Designing a minibinder against a DUF4826 protein

The target is a DUF4826 domain-containing protein from the Sphingomonadaceae, and the sequence used here may be just one domain of it. The site combines a helical surface with neighbouring strands and loops, and it mixes hydrophobic and charged side chains.

Target sequence: MACFYSAPLAWNPTGVDTDRRWCAKQREQVIAYLSEEGFRAPAVGDWPAWHVTPVVSVWAVESIEHPGAVGWWAVSGDFPTDYIICSGDRNPRQALRDIGDRWGQAAARWLDEKPAEGFQLRNAAHEHELAPLLATRAQLFLDFAADDRNWEQ

Starting binder, 78 residues: MKKRRSRFFEKMLKRVKKALDELIKNIIEKAKRGEFKPNNEAVLKMYFKELEFLGDEGVIDVEEQLNKVREKVKKAKQ

Backbone model:
Amino acid sequence: MACFYSAPLAWNPTGVDTDRRWCAKQREQVIAYLSEEGFRAPAVGDWPAWHVTPVVSVWAVESIEHPGAVGWWAVSGDFPTDYIICSGDRNPRQALRDIGDRWGQAAARWLDEKPAEGFQLRNAAHEHELAPLLATRAQLFLDFAADDRNWEQ
Amino acid sequence: MKKRRSRFFEKMLKRVKKALDELIKNIIEKAKRGEFKPNNEAVLKMYFKELEFLGDEGVIDVEEQLNKVREKVKKAKQ
């Protein structure tokens, strides 16, 4: 069972103001998205488990069944908000890999003008046009997950 | 110029340009403090490729654009 992640982040006073504001906005977007997905008062961490401002943030969402444990990982940034269940010991690195795989498969289906399983945009009218952009985000997530340097403090 | 561009593409292009600008500023500020991280180049590459895809300016030499950012990083570290 994964716990809330609290790894230290590089601190810089000027970068902290921009970073904190961006992260606060991402947190608000995650809460709003999860609420629309049917979560009742989702308990999202106060700070991202992992992030690259202003592109990607990964958020722990508390389990309903096991208070204090991570039940889901949510992602927000310059892409559609999404989430994945925290199965077994799935950590933020693995969440990026698995969401990246999901988006890669969805993008491939959108290019073939087929509906994707497990991922849908709120406005599906642009799926074909968005497919190359989703594919580049998918590859970015895979590249982040593959690079040990992103996960070593 | 005869390219048709949907309103959707125009919004995405504006978003990519804004994201790229913000990322470059962040990279430069971190470089001034000795905090540059390698994952930023992967993000830059993604955005330059998307700028090429979404824009109507033709082919973008992604490596040339990365080199321009690398030179700014070098200057910021001085």
């Amino acid at each position: 069972m994964a716990c809330f992640y609290s790894a230290p982040l590089a601190w810089n006073p000027t970068g902290v103001d921009t970073d904190r504001r961006w992260c606060a906005k991402q947190r608000e977007q995650v809460i709003a998205y999860l609420s629309e997905e049917g979560f009742r008062a989702p308990a999202v961490g106060d700070w991202p488990a992992w992030h690259v401002t202003p592109v990607v943030s990964v958020w722990a969402v508390e389990s309903i069944e096991h208070p204090g444990a991570v039940g889901w990982w949510a992602v927000s940034g310059d892409f559609p908000t999404d989430y994945i269940i925290c199965s077994g010991d799935r950590n933020p690195r693995q969440a990026l890999r698995d969401i990246g795989d999901r988006w890669g498969q969805a993008a491939a289906r959108w290019l073939d003008e087929k509906p994707a399983e497990g991922f849908q945009l709120r406005n599906a009218a642009h799926e074909h046009e968005l497919a190359p952009l989703l594919a580049t985000r998918a590859q970015l997530f895979l590249d982040f997950a593959a690079d040990d340097r992103n996960w070593e403090q | 110029m005869k390219k048709r561009r949907s309103r959707f593409f125009e919004k995405m292009l504006k978003r990519v340009k804004k994201a790229l600008d913000e990322l470059i500023k962040n990279i430069i500020e971190k470089a001034k403090r000795g905090e540059f991280k390698p994952n930023n180049e992967a993000v830059l590459k993604m955005y330059f490729k998307e700028l090429e895809f979404l824009g109507d300016e033709g082919v973008i030499d992604v490596e040339e654009q990365l080199n321009k950012v690398r030179e700014k990083v070098k200057k910021a570290k001085q």

The binder meets the target with two helices. The first lies against target E129, L130 and L133 and reaches target P54. The second follows the target helix from P132 to F144 and also touches target V55 and D78. All structures and binding effects here are computed, so experiments might show something different. Each candidate is built on the best design so far, called the baseline, and is compared with it.

Candidate 1 makes two replacements, R15N and E50Q. Binder R15 forms a salt bridge with target D78. Binder E50 rests against target L133 and T136, hydrogen bonds to T136 and pairs with R137. The predicted effect on binding is an impairment. N15 has no lasting contact, Q50 keeps L133 and a hydrogen bond to R137, and the binder shifts position. Losing two charge pairs is a likely cause, though their shares cannot be separated.

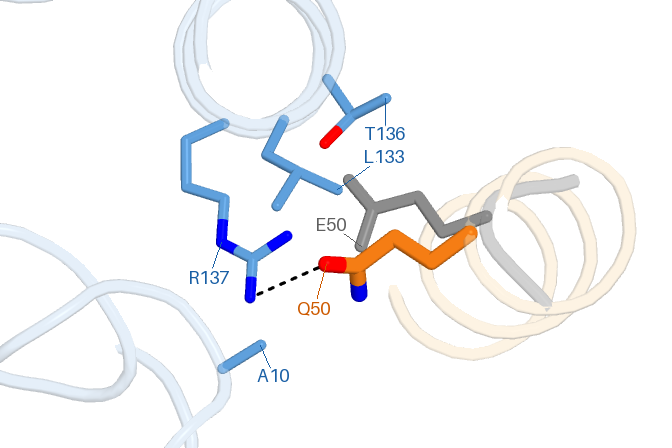
E50Q beside target L133, T136 and R137, with the old side chain gray, the new one orange and the target's residues blue. Each close-up shows one of several predicted models, with close polar atoms joined by dashes; the description keeps to bonds found in a majority of the models.

Candidate 2 combines E35N and F53K. Binder E35, in a loop, grazes target W11 and N12, while F53, in the second helix, lies against target P132. By the calculation, the pair appears to compromise binding severely. No reliable bound arrangement emerges. A charged lysine may be a poor substitute for a ring against proline, but either replacement could contribute.

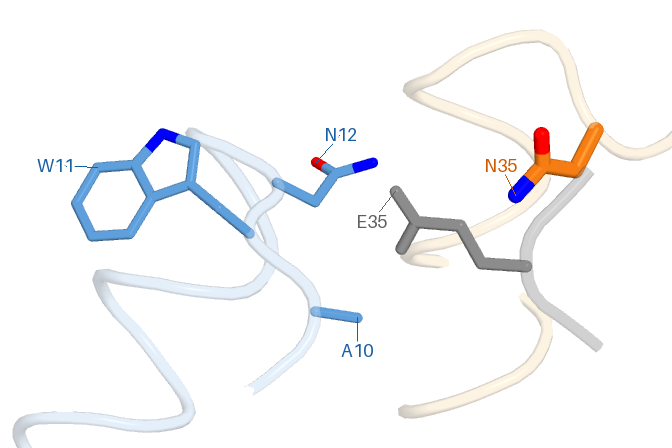
E35N near target A10, W11 and N12, with the variant laid onto the earlier design's pose.

Candidate 3 is A42Q, at a second-helix alanine that only brushes target L140. The modelled interaction with the target benefits, and this becomes the baseline. Q42 lies against target F144 and hydrogen bonds to target N150 and the backbone of D143, while binder N39 gives up its own bond to N150. The longer side chain seems to reach polar partners that alanine cannot.

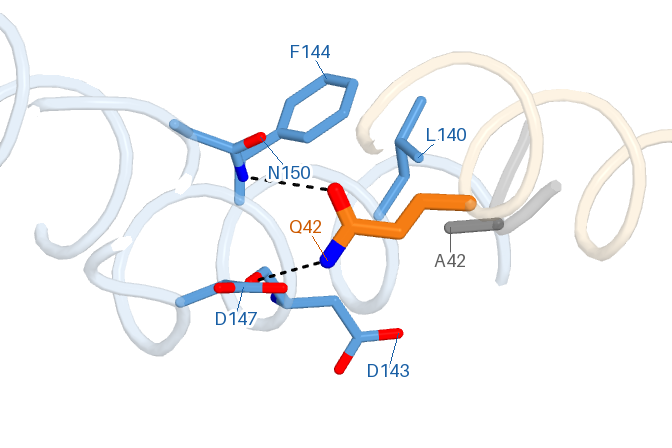
A42Q among target L140, D143, F144, D147 and N150.

Candidate 4 carries F8R and R15K in the first helix. Binder F8 sits against target H126, E129 and L130, and R15 pairs with target D78. In the prediction, these replacements render the binder far less sticky toward the target. The variant cannot be placed with confidence. Since lysine preserves the charge at 15, losing the aromatic ring is the more obvious suspect, though it is not tested alone.

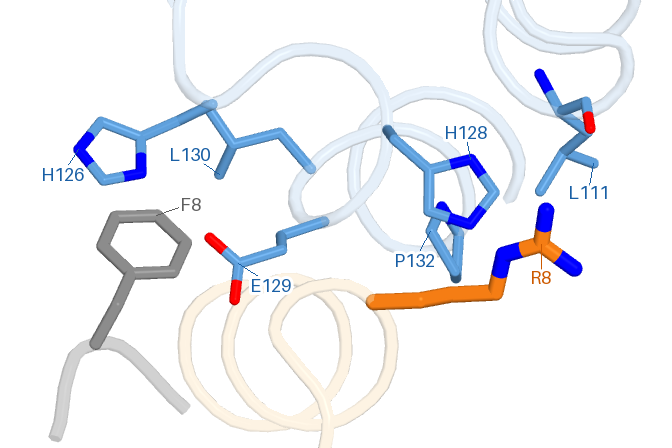
F8R near target H126, E129 and L130, with the variant laid onto the earlier design's pose.

Candidate 5 introduces N26R and E50R. Binder N26, in the first helix, touches target P54, and E50 holds target L133, T136 and R137. For predicted binding, the pair is strongly detrimental. There is no dependable complex to inspect, but an arginine at 50 would plausibly repel R137 where glutamate attracts it.

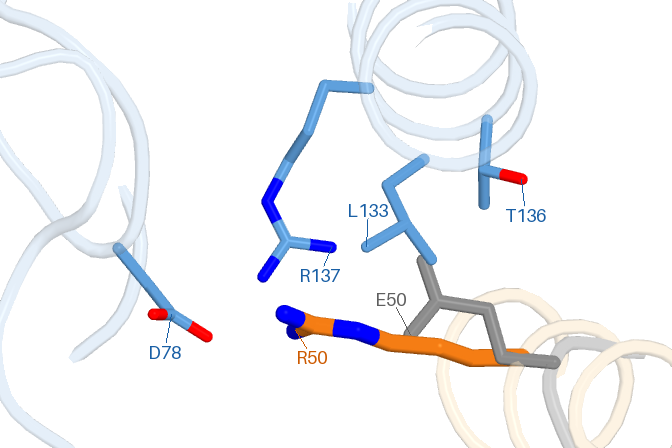
E50R with target D78, L133, T136 and R137.

Candidate 6 pairs S6T with N26Y. Binder S6, in a loop, grazes target E129, and N26 rests on target P54. The computed verdict is a probable impairment. T6 has no stable partner, Y26 lies against target T53 instead of P54, and binder Y47 loses target V55. The bulky ring may disturb how the binder sits on this stretch of the target.

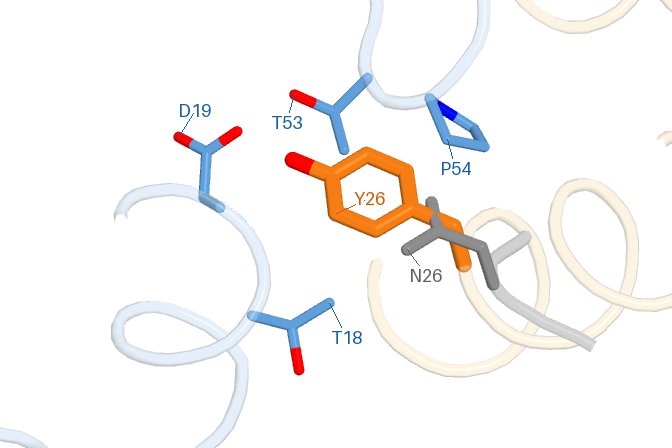
N26Y near target T18, D19, T53 and P54.

Candidate 7 makes I28L and N39A. Binder I28, in the first helix, has no persistent target contact, whereas N39, early in the second, touches target V52 and F144. According to the model, the pair appears to boost binding, and both join A42Q in the baseline. L28 still has no steady partner. A39 fits against target W50 and F144, and its backbone hydrogen bonds to target N150. A methyl group may suit these aromatic neighbours better than an amide does, although L28 could help indirectly.

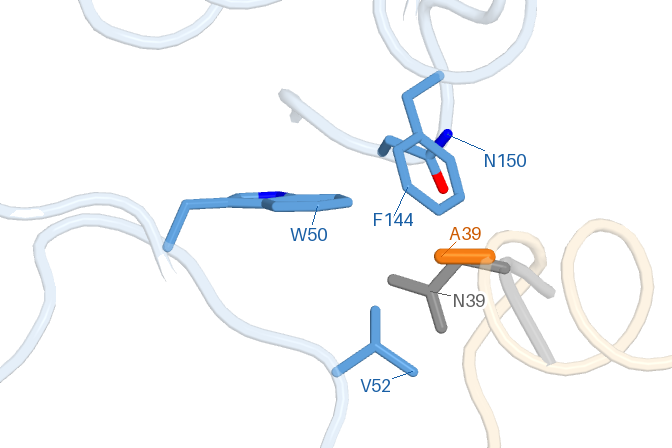
N39A among target W50, V52, F144 and N150.

Candidate 8 tests E50Q alone, replacing the glutamate that contacts target L133, T136 and R137. The predicted interaction suffers. Q50 retains L133 but loses T136, and the salt bridge to R137 becomes a hydrogen bond. Binder K30 also loses its salt bridge with target D19. Glutamine is nearly the same size as glutamate, so the comparison suggests that the negative charge itself matters.

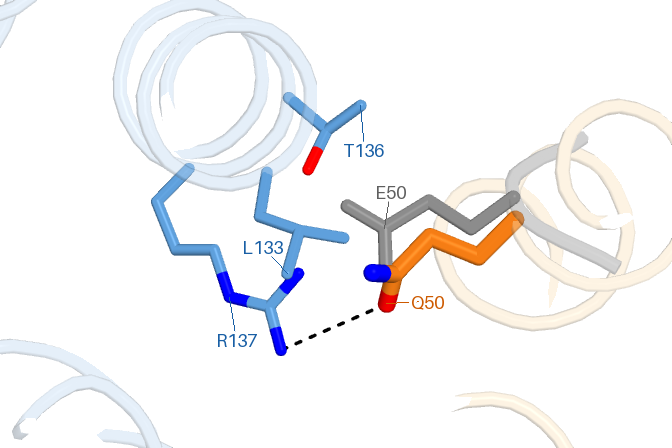
E50Q with target L133, T136 and R137.

Candidate 9 combines Q42N and E50K. Binder Q42 engages target D143, F144 and N150, and E50 engages target L133, T136 and R137. As modelled, the replacements leave the binder much less sticky. N42 keeps only F144, K50 keeps only L133, and binder M12 loses target L133. Asparagine is probably too short for the hydrogen bonds, while lysine brings a like charge toward R137.

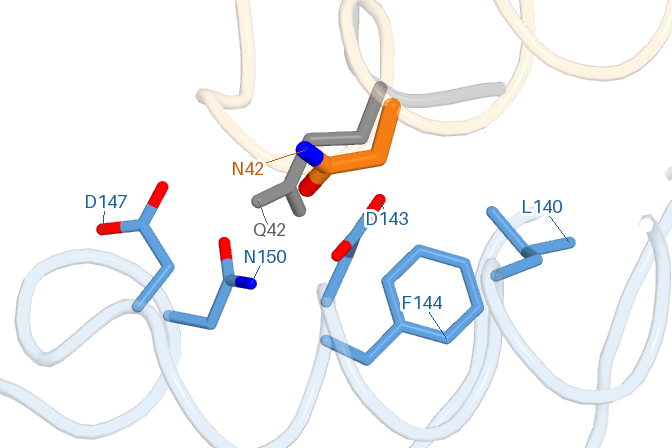
Q42N among target L140, D143, F144, D147 and N150.

Candidate 10 is R5G, at a binder loop residue with no regular target contact. For computed binding, the replacement is neutral, and it is not kept. G5 merely grazes target E129, so the interface seems to gain and lose little.

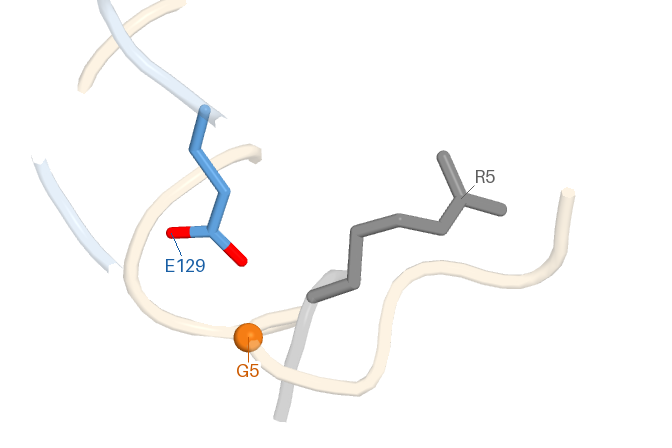
R5G near target E129, with the old binder laid onto the new pose.

Candidate 11 makes F9M and L23F in the first helix. In the baseline, binder F9 has no lasting contact and L23 touches target P54. The prediction is a probable improvement, and both replacements enter the baseline. M9 lies against target E129, F23 spreads across target V52, P54 and V55, and binder M12 gains target L130. Wider coverage of a hydrophobic patch by the ring is a reasonable explanation, but the credit belongs to the pair.

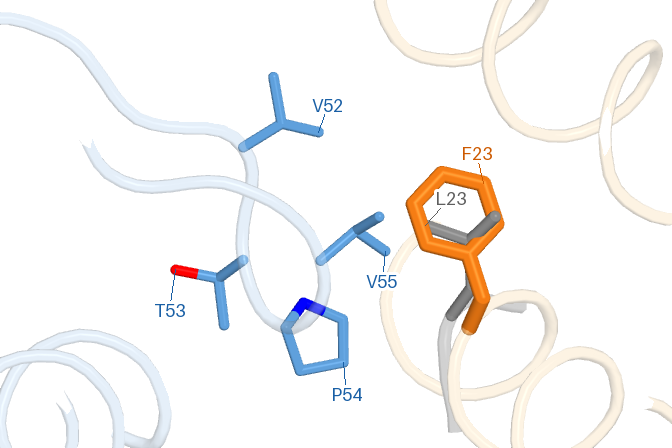
L23F against target V52, T53, P54 and V55.

Candidate 12 carries M12D and R33F, also in the first helix. Binder M12 touches target L130 and L133, and R33 has no steady partner. By the calculation, the pair appears to be neutral, and the baseline stands. D12 only brushes target P132, and F33 brushes target N12. Binder F8 loses target H126 and L130, M9 loses target E129, and binder R15 comes near the like charge of target R137. These contacts do not explain why the design holds up.

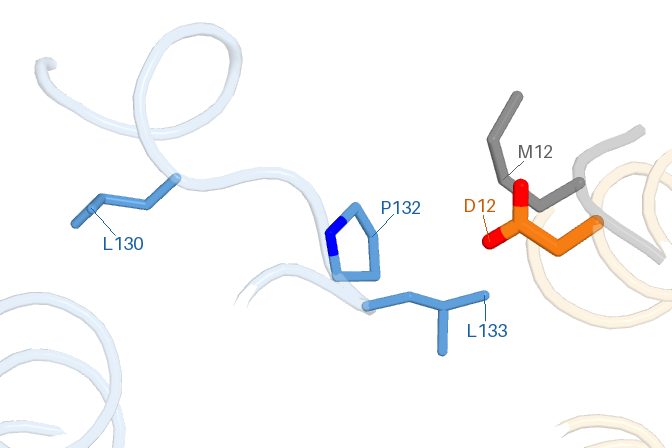
M12D near target L130, P132 and L133.

Candidate 13 is Q42R. Binder Q42 now rests on target D143 and F144 and hydrogen bonds to D147, N150 and the D143 backbone. The modelled interaction is essentially unaffected, so glutamine stays. R42 keeps the packing and forms salt bridges with target D143 and D147, but it also approaches target R149. The new attractions may be offset by that repulsion and by the loss of glutamine's hydrogen bonds.

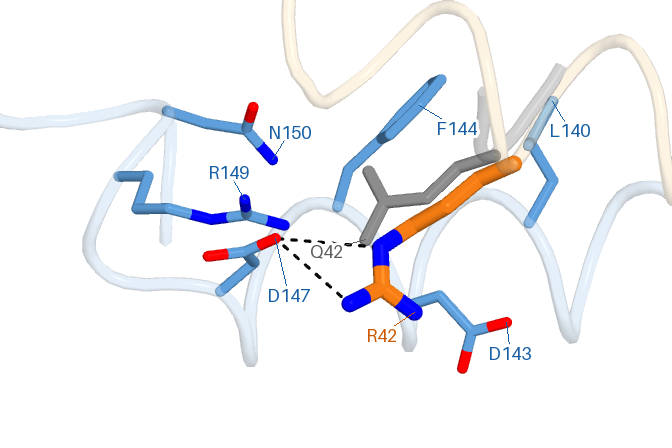
Q42R among target D143, F144, D147, R149 and N150.

Candidate 14 changes two neighbours in the second helix, M46Q and Y47I. Binder M46 lies along target T136, R137 and L140, while Y47 touches target V55 and D78 and hydrogen bonds to D78. In the prediction, the binder becomes far less sticky. Q46 holds only L140, and I47 has no stable contact. Binder F23 also loses target V52, and K30 loses target D19. A polar amide and a shorter, branched side chain probably leave the middle of the interface poorly filled.

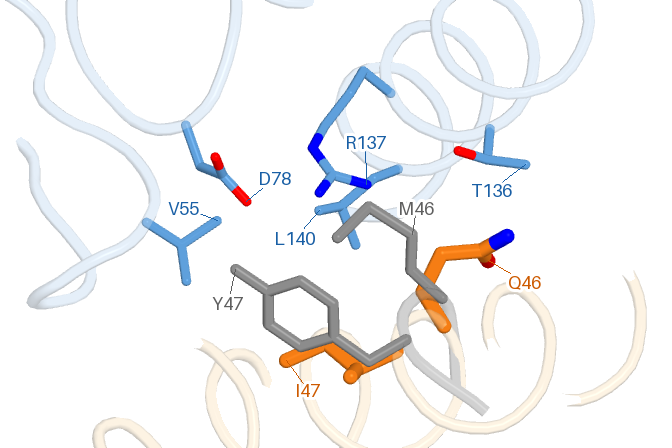
M46Q and Y47I with target V55, D78, T136, R137 and L140.

Candidate 15 combines A39D and Y47F. Binder A39 contacts target W50, F144 and N150, and Y47 spans target V55 and D78. For expected binding, the pair is highly detrimental. D39 keeps F144 and the backbone bond to N150 but trades W50 for target V52. F47 keeps V55 and loses D78, and binder N26 and K30 lose target T53 and D19, respectively. Both a carboxylate among hydrophobic groups and the missing tyrosine hydroxyl could be costly.

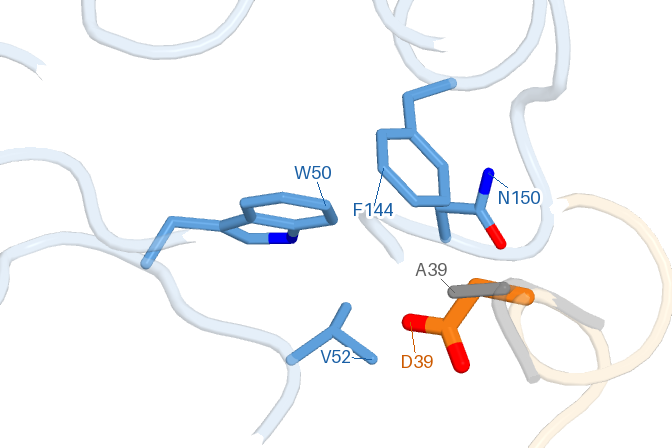
A39D among target W50, V52, F144 and N150.

Candidate 16 makes E22D and M46L. Binder E22, in the first helix, has no regular contact, and M46 covers target T136, R137 and L140. The computed result is a probable impairment. D22 gains no partner and L46 touches the same three residues, while binder N26 loses target T53. The contacts explain little here. Leucine may fit less closely than flexible methionine, or aspartate may weaken the helix.

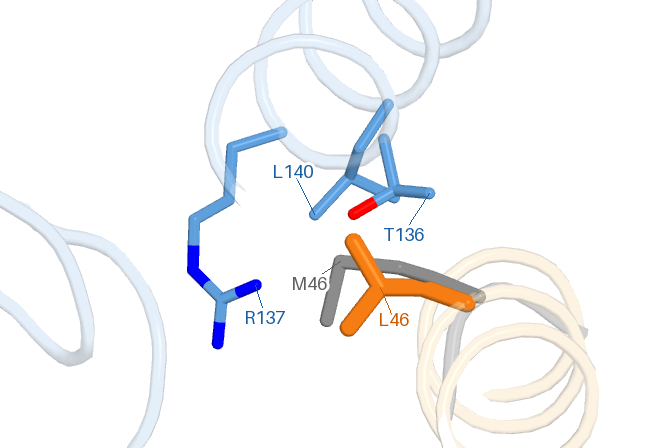
M46L against target T136, R137 and L140.

Candidate 17 pairs F23D with E35D. Binder F23 covers target V52, P54 and V55, and the loop residue E35 has no persistent contact. According to the model, the pair appears to compromise binding badly. D23 only skims target T53, P54 and V55, and D35 finds no partner. Binder N26, K30 and Y47 lose target T53, D19 and V55, respectively. A short, charged side chain is probably unable to cover the hydrophobic patch, loosening its neighbours as well.

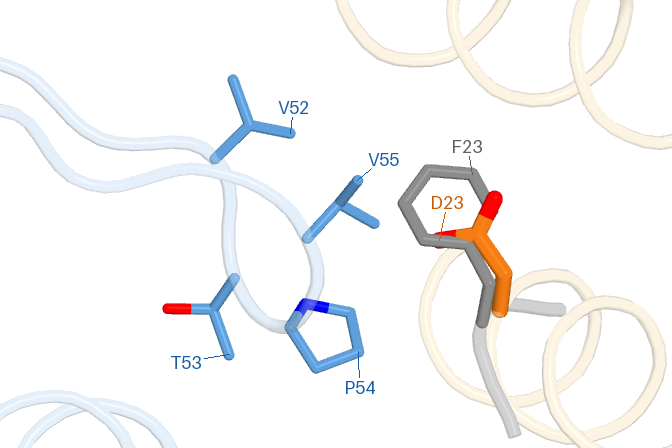
F23D near target V52, T53, P54 and V55.

Candidate 18 carries F8A and E22W. Binder F8 touches target H126, E129 and L130, while E22 has no steady partner. The predicted interaction suffers. A8 retains only E129. W22 reaches target P54, and binder M12 and R15 gain target P132 and L133, but binder M9, F23 and Y47 lose target E129, V52 and V55, respectively. The missing ring at 8, crowding by tryptophan near F23, or both may outweigh the added contacts.

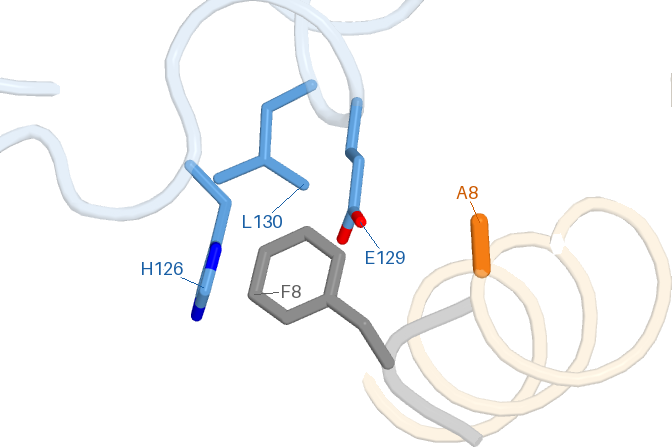
F8A near target H126, E129 and L130.

The best design overall is candidate 11, which carries F9M, L23F, I28L, N39A and A42Q. It is predicted to bind far better than the starting design, and its interface is modelled with confidence.

Final binder: MKKRRSRFMEKMLKRVKKALDEFIKNILEKAKRGEFKPANEQVLKMYFKELEFLGDEGVIDVEEQLNKVREKVKKAKQ

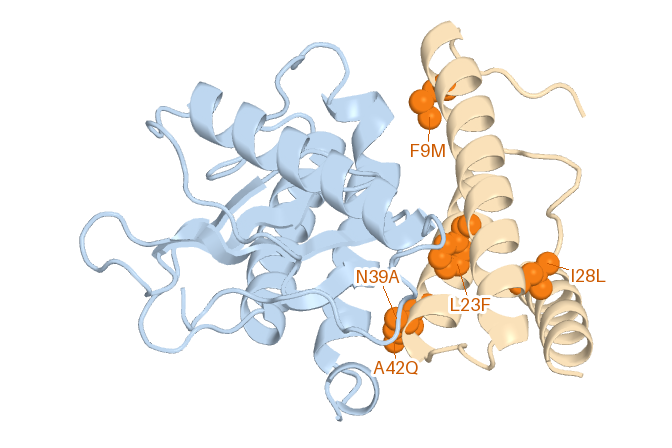
The whole final complex, with the target pale blue, the binder pale orange and the side chains that differ from the start as orange spheres.

The predictions favor a binder whose second helix combines hydrophobic packing with well-placed polar groups. Binder V43 and M46 cover the surface around target L140, and tyrosine at 47 offers a ring to target V55 and a hydroxyl to target D78. Glutamate at 50 pairs with target R137. Position 39 does well with a small nonpolar residue beside target W50 and F144. Position 42 calls for a long polar side chain that reaches target D143 and D147, with glutamine and arginine about equal. The preferences at 42 and 50 are the clearest, because single replacements test them.

In the first helix, the predictions favor phenylalanine at 23 over target V52, P54 and V55, and keeping phenylalanine at 8 near target H126 and L130. Binder positions 5, 12 and 33 seem more tolerant. The main thing to avoid is removing or reversing the negative charge at binder position 50. On the less direct evidence of paired replacements, the predictions also disfavor charged residues at binder positions 8, 23, 39 and 53, bulky residues at 26, and giving up the methionine at 46 or the tyrosine at 47.